Client: The target is a STAS/SEC14 domain-containing protein from Flavobacteriaceae: MSKHVILDFAKITIQECFMIEEINKGVHLTPKHHKTLGKVCSKYFSSTPFIIISHRINSYSVDPIVHKKASENKNLMGFAVVASAPVARANAELEKLFLKKPFEIFETLNEAILWGEEIINTSSDTAT

The starting nanobody, numbered sequentially, is: EVQLVESGGGLVQAGGSLRLSCVASGITIRNRILAWYRQPPGNERDWVATIVDTMTGYADSVKGRFTVSRDNAKNTLYLQMNSLEPEDTATYYCWDFEYDIWGQGTLVTVSS

Folding the sequences together gives this model.
């Protein structure tokens, strides 16, 4: 069952254990945006394990400290980037260095979903 | 104990240049993920530049004007700021990703 949240900087789809983010074109994600995204996470996942999928259909940039702060969330089990453009993939490789969680880059949303399901299934066997 | 100490800030005319330094102690900066941030008066801290291994990244507002670098022998991170504008006025901080520590900051004031 999917739920949709429209923010002034992003479109969010909540689906099972996934928070799928489509950030608007030209946005630079900051700690202020991260705080807003965190409220959405708290509302829909509370204390349950979840995966973020950054579906990069638009060009945008991320303040590296956002990923450091995201690493502090115990319930975030992984972060997937879905991007096909070379520049978007290169940017994601730099971002990967800042997240202390499983981080992978995929060409398709389906690949990211399969990857995230595997992480959640493994994590839920050992998590409370 | 790990510490970062910024210096080199001051008052400069628009169009001018400054080089900021961040001296690290308690860690060796080689291969570390390090960044410069700035906090304009009355605003939140904004990312400026990152250096990690051979990669650098810059905020759009400073790209082409600012250069981040490091000197491993001096255990020092640098920010070369050229073509300064009044909107570059801020307290500048260096940041170490792994330890999540900040320096005390150095104030840069750019007058018009």

Consultant: All structures and outcomes here are computed predictions, with no experimental check.

Client: The binder's M55, in CDR2, rests against target L94. After M55R, does the binder bind more or less avidly?

Consultant: Apparently neither; predicted binding looks unchanged, so the baseline stays. The arginine touches target L94 and L97, its long hydrocarbon stem perhaps standing in for methionine.

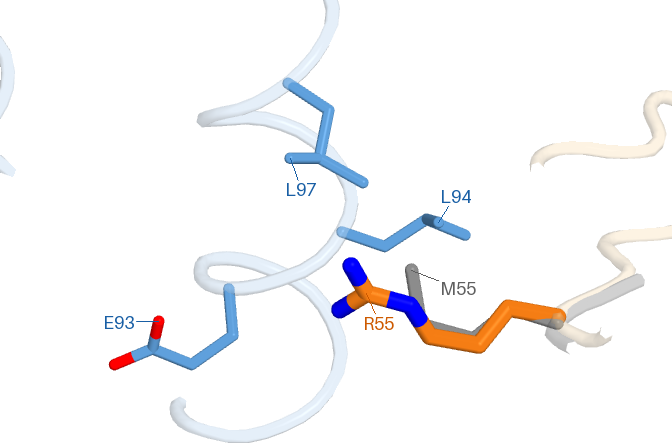
M55R beside target E93, L94 and L97, with the old side chain gray, the new one orange and target residues blue. Only one of the repeated predictions is pictured each time, with dashes for its possible hydrogen bonds; only those that persist from model to model count as bonds in the text.

Client: In CDR3, W95 packs against target I65, K68 and F98, and D100 against target K68. Would W95L+D100T make the binder better?

Consultant: Probably not; it looks worse, and no reliable binding pose emerges. Leucine may be too small to replace the tryptophan, but either mutation could be responsible.

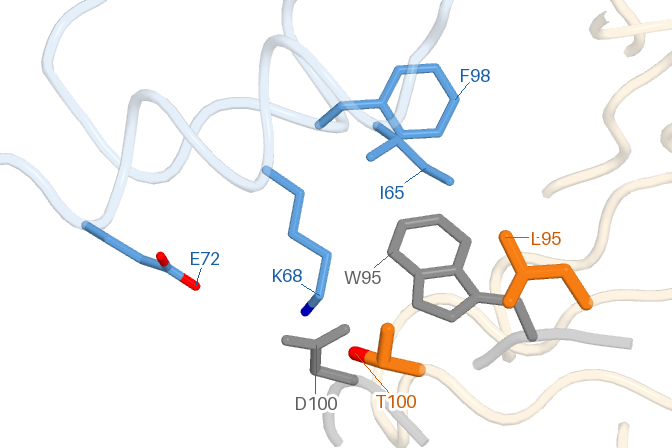
W95L+D100T with target I65, K68, E72 and F98.

Client: At those same positions, would it bind better or worse after W95I+D100W?

Consultant: Worse, the predictions say, again without a dependable pose. Adding a large ring at 100 does not seem to compensate for removing one at 95.

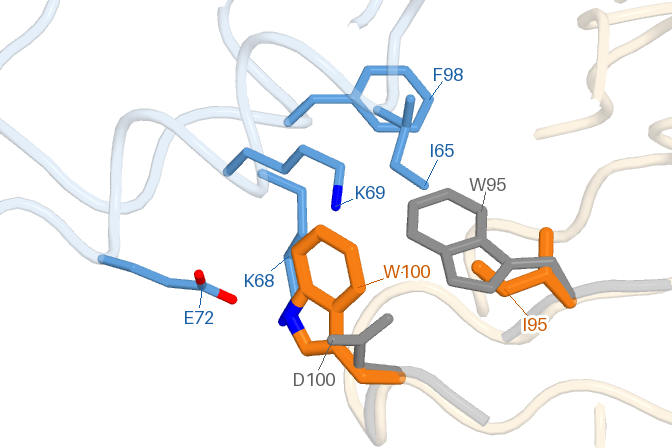
W95I+D100W laid onto the earlier design's pose, with target I65, K68, K69, E72 and F98.

Client: V52, in CDR2, touches target L97. Following V52A, how does the binder compare with the baseline?

Consultant: It is predicted to bind better and becomes the baseline. Alanine only grazes target L97, and the binder's I33 loses that contact. Lost contacts don't explain a gain, though a smaller side chain may ease crowding.

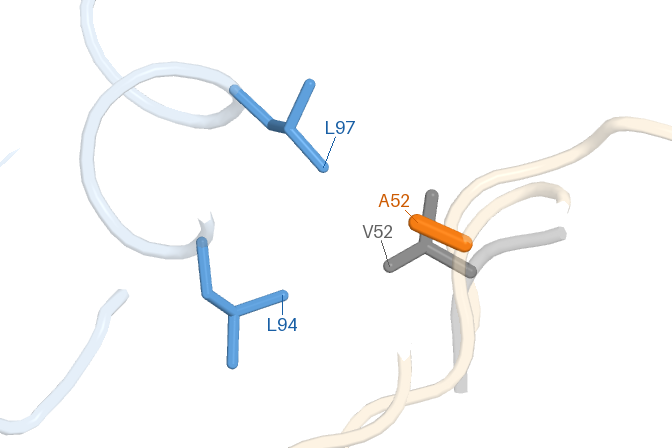
V52A with target L94 and L97.

Client: CDR2's T50 now meets target L94 and F98. CDR3's F97 packs against target K68, F98 and K100, and its backbone hydrogen-bonds to that K68. Would T50E+F97S tighten or loosen the grip?

Consultant: Loosen it greatly, in the prediction, leaving the pose uncertain. Placing a charge against hydrophobic residues and removing an aromatic ring could each be costly.

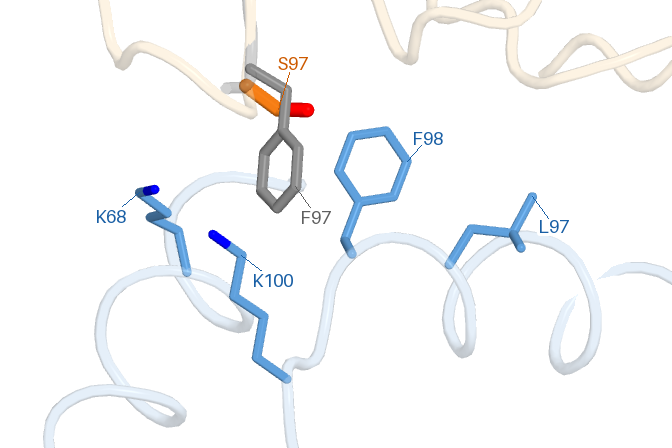
F97S with target K68, L97, F98 and K100.

Client: Take F97 again, with CDR3's Y99, which has no stable target contact. Does F97V+Y99L impair binding?

Consultant: No, it improves predicted binding and becomes the baseline. Valine keeps the backbone bond to target K68 and the packing on target F98, while L99 makes no lasting contact. The binder's E98 loses its salt bridge to target K100, but its I33 regains target L97 and its framework W47 reaches target L94. The binder may settle better onto these leucines, though neither mutation can be credited alone.

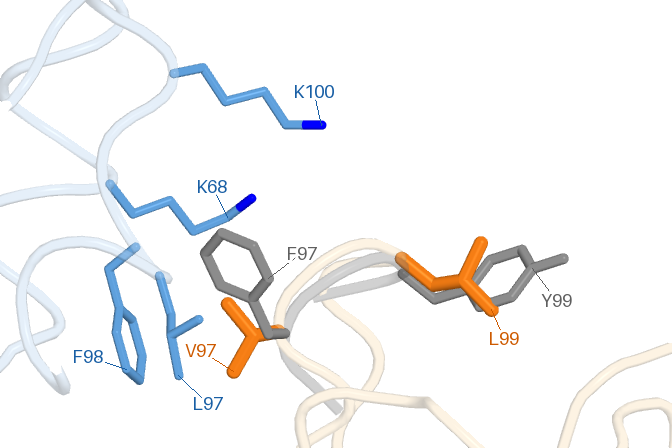
F97V+Y99L with target K68, L97, F98 and K100.

Client: W95 still contacts target I65, K68 and F98. After W95I alone, is binding more or less avid?

Consultant: Less avid, the prediction suggests. Isoleucine just brushes target I65 and misses the others. The broad tryptophan ring seems needed to span this patch.

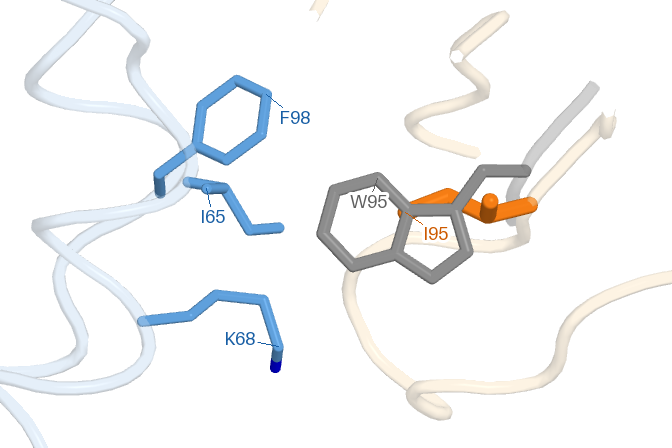
W95I with target I65, K68 and F98.

Client: T50 lies against target L94 and F98, and M55 now against target E93 and L94. Would T50N+M55V make the binder better?

Consultant: Probably not; it looks far worse. N50 retains only target F98, and V55 only target L94. The binder also loses W47's contact with that leucine and V97's backbone bond to target K68. A more polar residue at 50 and a shorter one at 55 may both cover this surface poorly.

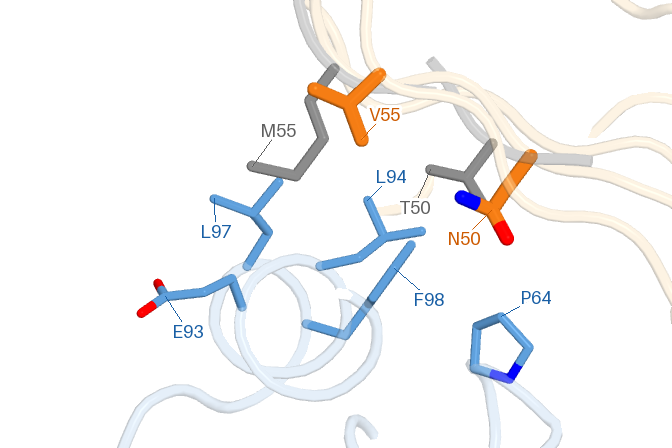
T50N+M55V with target P64, E93, L94, L97 and F98.

Client: At the same pair, would it bind better or worse after T50M+M55Y?

Consultant: Much worse, according to the model, which finds no convincing pose. Both side chains grow, so crowding is plausible, but their effects can't be separated.

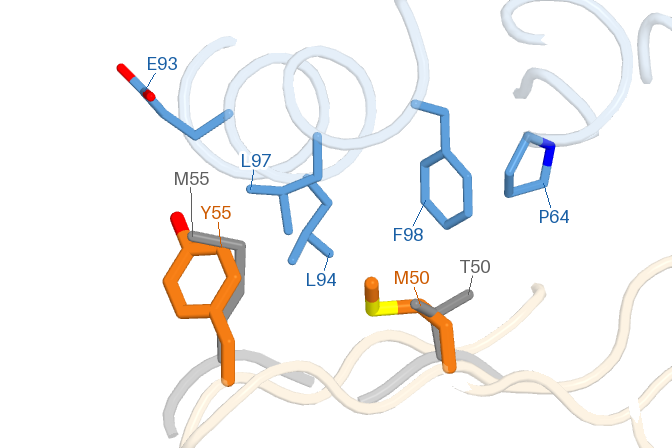
T50M+M55Y with target P64, E93, L94, L97 and F98.

Client: G57, in CDR2, only skims target L94. Following G57N, how does the binder compare with the baseline?

Consultant: It is predicted to bind far worse. Asparagine packs against target L94, but the binder's W47 and T50 both lose that residue. A side chain here may hold the neighboring surfaces apart.

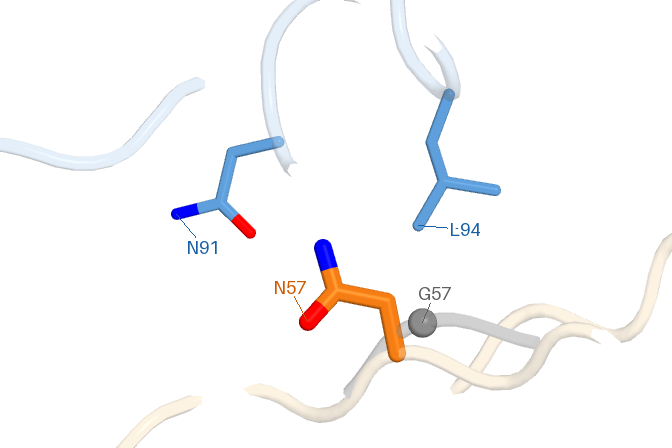
G57N with target N91 and L94.

Client: With M55 touching target E93 and L94 in this baseline, would M55R tighten or loosen the grip?

Consultant: Loosen it, by the prediction. Arginine touches target L97 but gives up E93 and L94, forming no salt bridge with the glutamate. When this mutation was neutral it kept target L94, so that contact may be the difference.

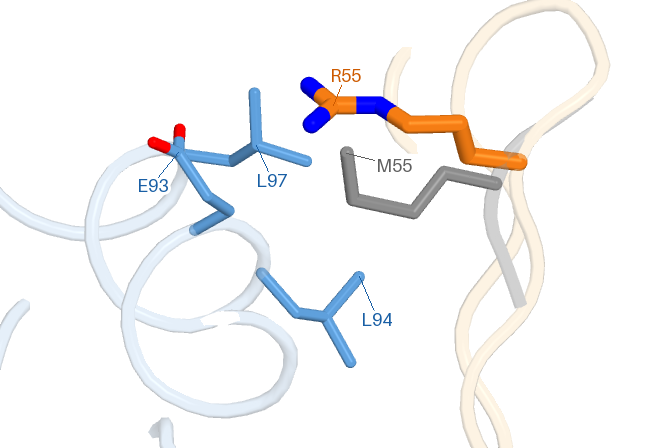
M55R with target E93, L94 and L97.

Client: I33, in CDR1, leans on target L97. Does I33M impair binding?

Consultant: Yes, predicted binding is severely impaired. Methionine keeps target L97 and adds F98, so the contacts don't explain it. Perhaps the stiffer, branched isoleucine fits better.

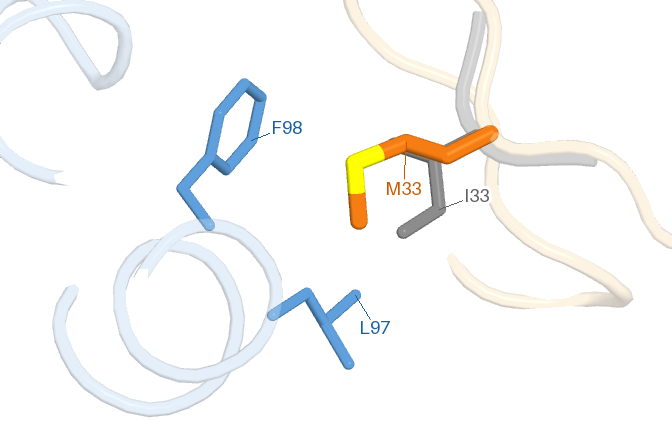
I33M with target L97 and F98.

Client: Now pair that position with W95, which spans target I65, K68 and F98. After I33Y+W95F, is binding more or less avid?

Consultant: Less avid, it seems from the model. Y33 keeps target L97, which the binder's M55 also reaches. F95 holds target I65 and K68 but misses F98. The smaller ring may fall short, though the tyrosine could contribute too.

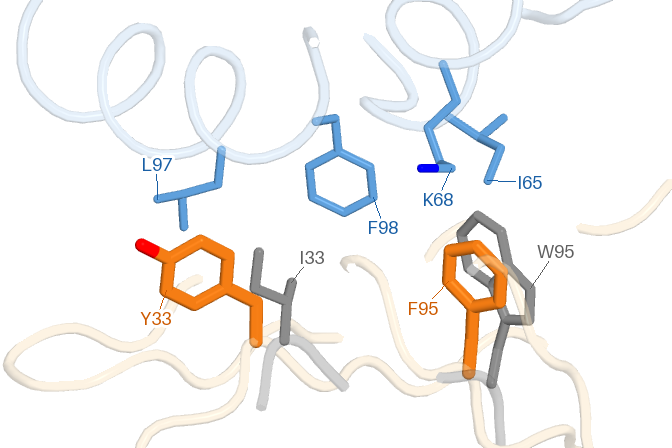
I33Y+W95F with target I65, K68, L97 and F98.

Client: CDR1's N31 has no persistent target contact, while V97 touches target F98 and bonds through its backbone to target K68. Would N31G+V97F make the binder better?

Consultant: Probably not; it looks worse. G31 makes no steady contact either. Phenylalanine again packs against target K68 and K100, and the binder's E98 recovers its salt bridge, but its W47 and T50 lose target L94. This largely reverses the earlier trade, hinting that the leucine matters more than the salt bridge, although N31G clouds the comparison.

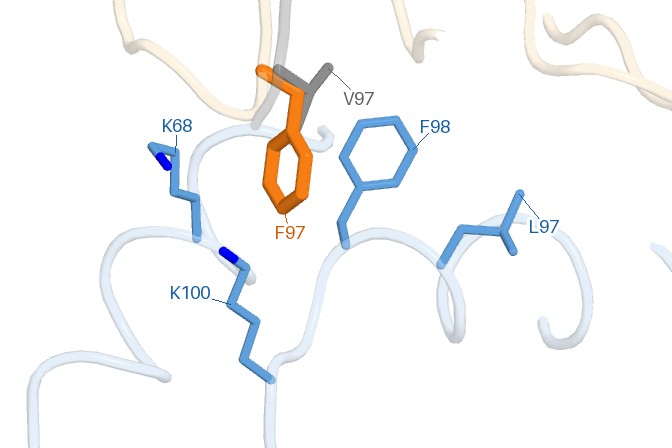
V97F with target K68, L97, F98 and K100.

Client: T50 bridges target L94 and F98. Would the binder bind better or worse after T50A alone?

Consultant: Worse, in the prediction. Alanine keeps target F98 but loses L94, probably because it is too short to reach both.

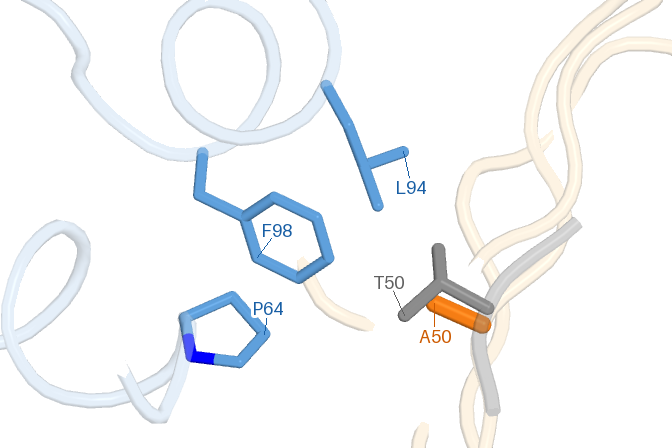
T50A with target P64, L94 and F98.

Client: D100 lies against target K68. Following D100W alone, how does the binder compare with the baseline?

Consultant: Its predicted binding is far worse, with no trustworthy pose. A small acidic residue likely suits the neighboring lysine, whereas tryptophan removes the charge and adds considerable bulk.

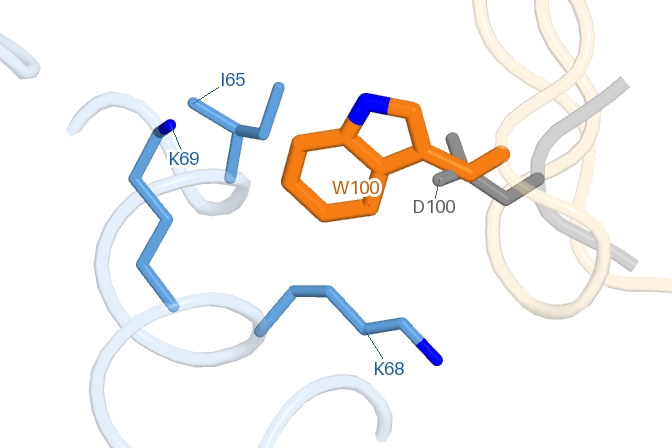
D100W with target I65, K68 and K69.

Client: T50 and W95 both touch target F98, among their other partners. Would T50W+W95S tighten or loosen the grip?

Consultant: Loosen it sharply, the model suggests, and the pose is unresolved. Tryptophan may crowd position 50 while serine leaves a gap at 95; either could suffice.

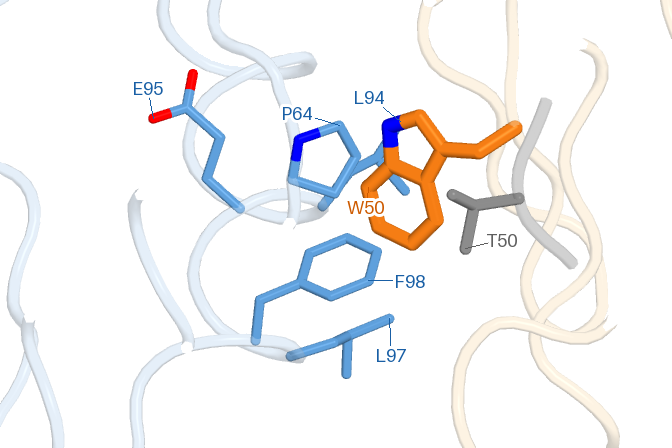
T50W with target P64, L94, E95, L97 and F98.

Client: T56, in CDR2, has only a glancing contact with target L94. Does T56D impair binding?

Consultant: No, predicted binding improves, and this mutant becomes the baseline. Aspartate itself scarcely meets the target. However, the binder's A52 and M55 now pack against target L97, and its E98 gains a backbone hydrogen bond to target K68. The benefit is probably indirect, perhaps through the shape of the loop.

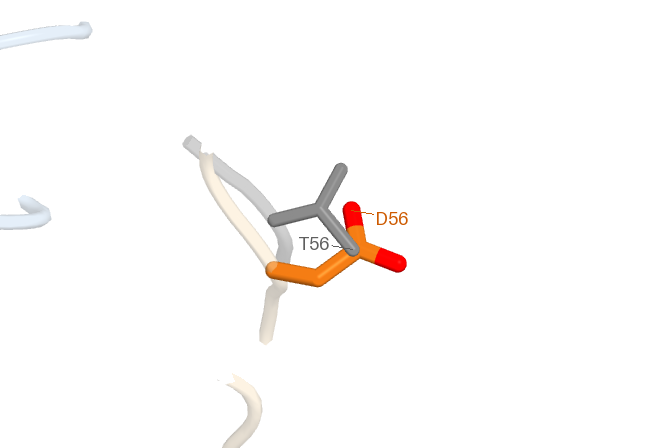
T56D, with no target residue close enough to be drawn.

Client: Next door, G57 still just brushes target L94. After G57F, is binding more or less avid?

Consultant: Far less avid, by the prediction. Phenylalanine packs against target L94, but the binder's M55 loses target E93, L94 and L97. As with asparagine, the added side chain seems to displace more useful contacts.

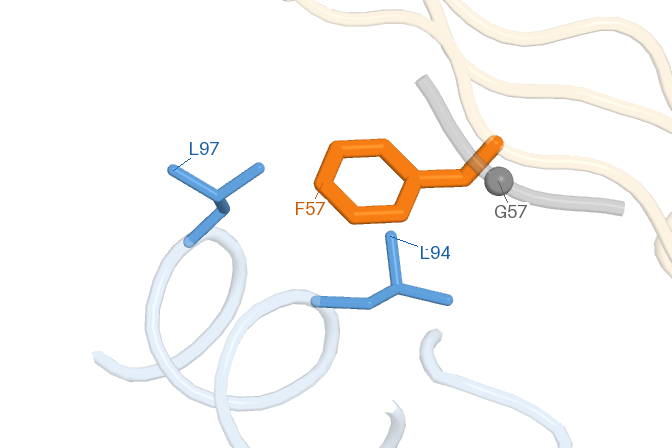
G57F with target L94 and L97.

Client: Which design is best overall?

Consultant: The one carrying V52A+F97V+Y99L+T56D. It is predicted to bind far better than the starting nanobody, with a confidently modelled interface: EVQLVESGGGLVQAGGSLRLSCVASGITIRNRILAWYRQPPGNERDWVATIADTMDGYADSVKGRFTVSRDNAKNTLYLQMNSLEPEDTATYYCWDVELDIWGQGTLVTVSS

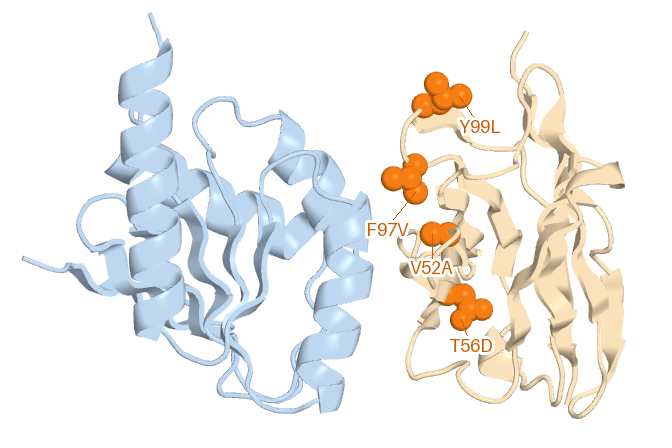
The final complex, with the target pale blue, the binder pale orange and side chains that differ from the start as orange spheres.

Client: What does this target want from a binder?

Consultant: The predictions favor closely fitted cover for its hydrophobic helical residues I65, L94, L97 and F98. On the binder, that means a broad tryptophan at 95, branched isoleucine at 33, compact threonine at 50 and flexible methionine at 55. They also favor alanine at 52, glycine at 57, aspartate at 56, and valine at 97 together with leucine at 99.

Around that core, the binder's V97 and E98 make backbone hydrogen bonds to target K68, its D100 lies against the same lysine, and its E98 forms a salt bridge with target K100. The framework contributes too, though no mutant probes it: Y37 hydrogen-bonds to target D63 and the I65 backbone, D46 hydrogen-bonds to target H28 despite sitting near the like-charged D63, W47 covers target P64 and L94, and W102 meets target I65.

The predictions argue against shrinking the binder's W95, replacing its T50 or I33, adding a side chain at 57 or putting a bulky ring at 100. Above all, they disfavor gaining a local contact at the expense of the shared packing around target L94.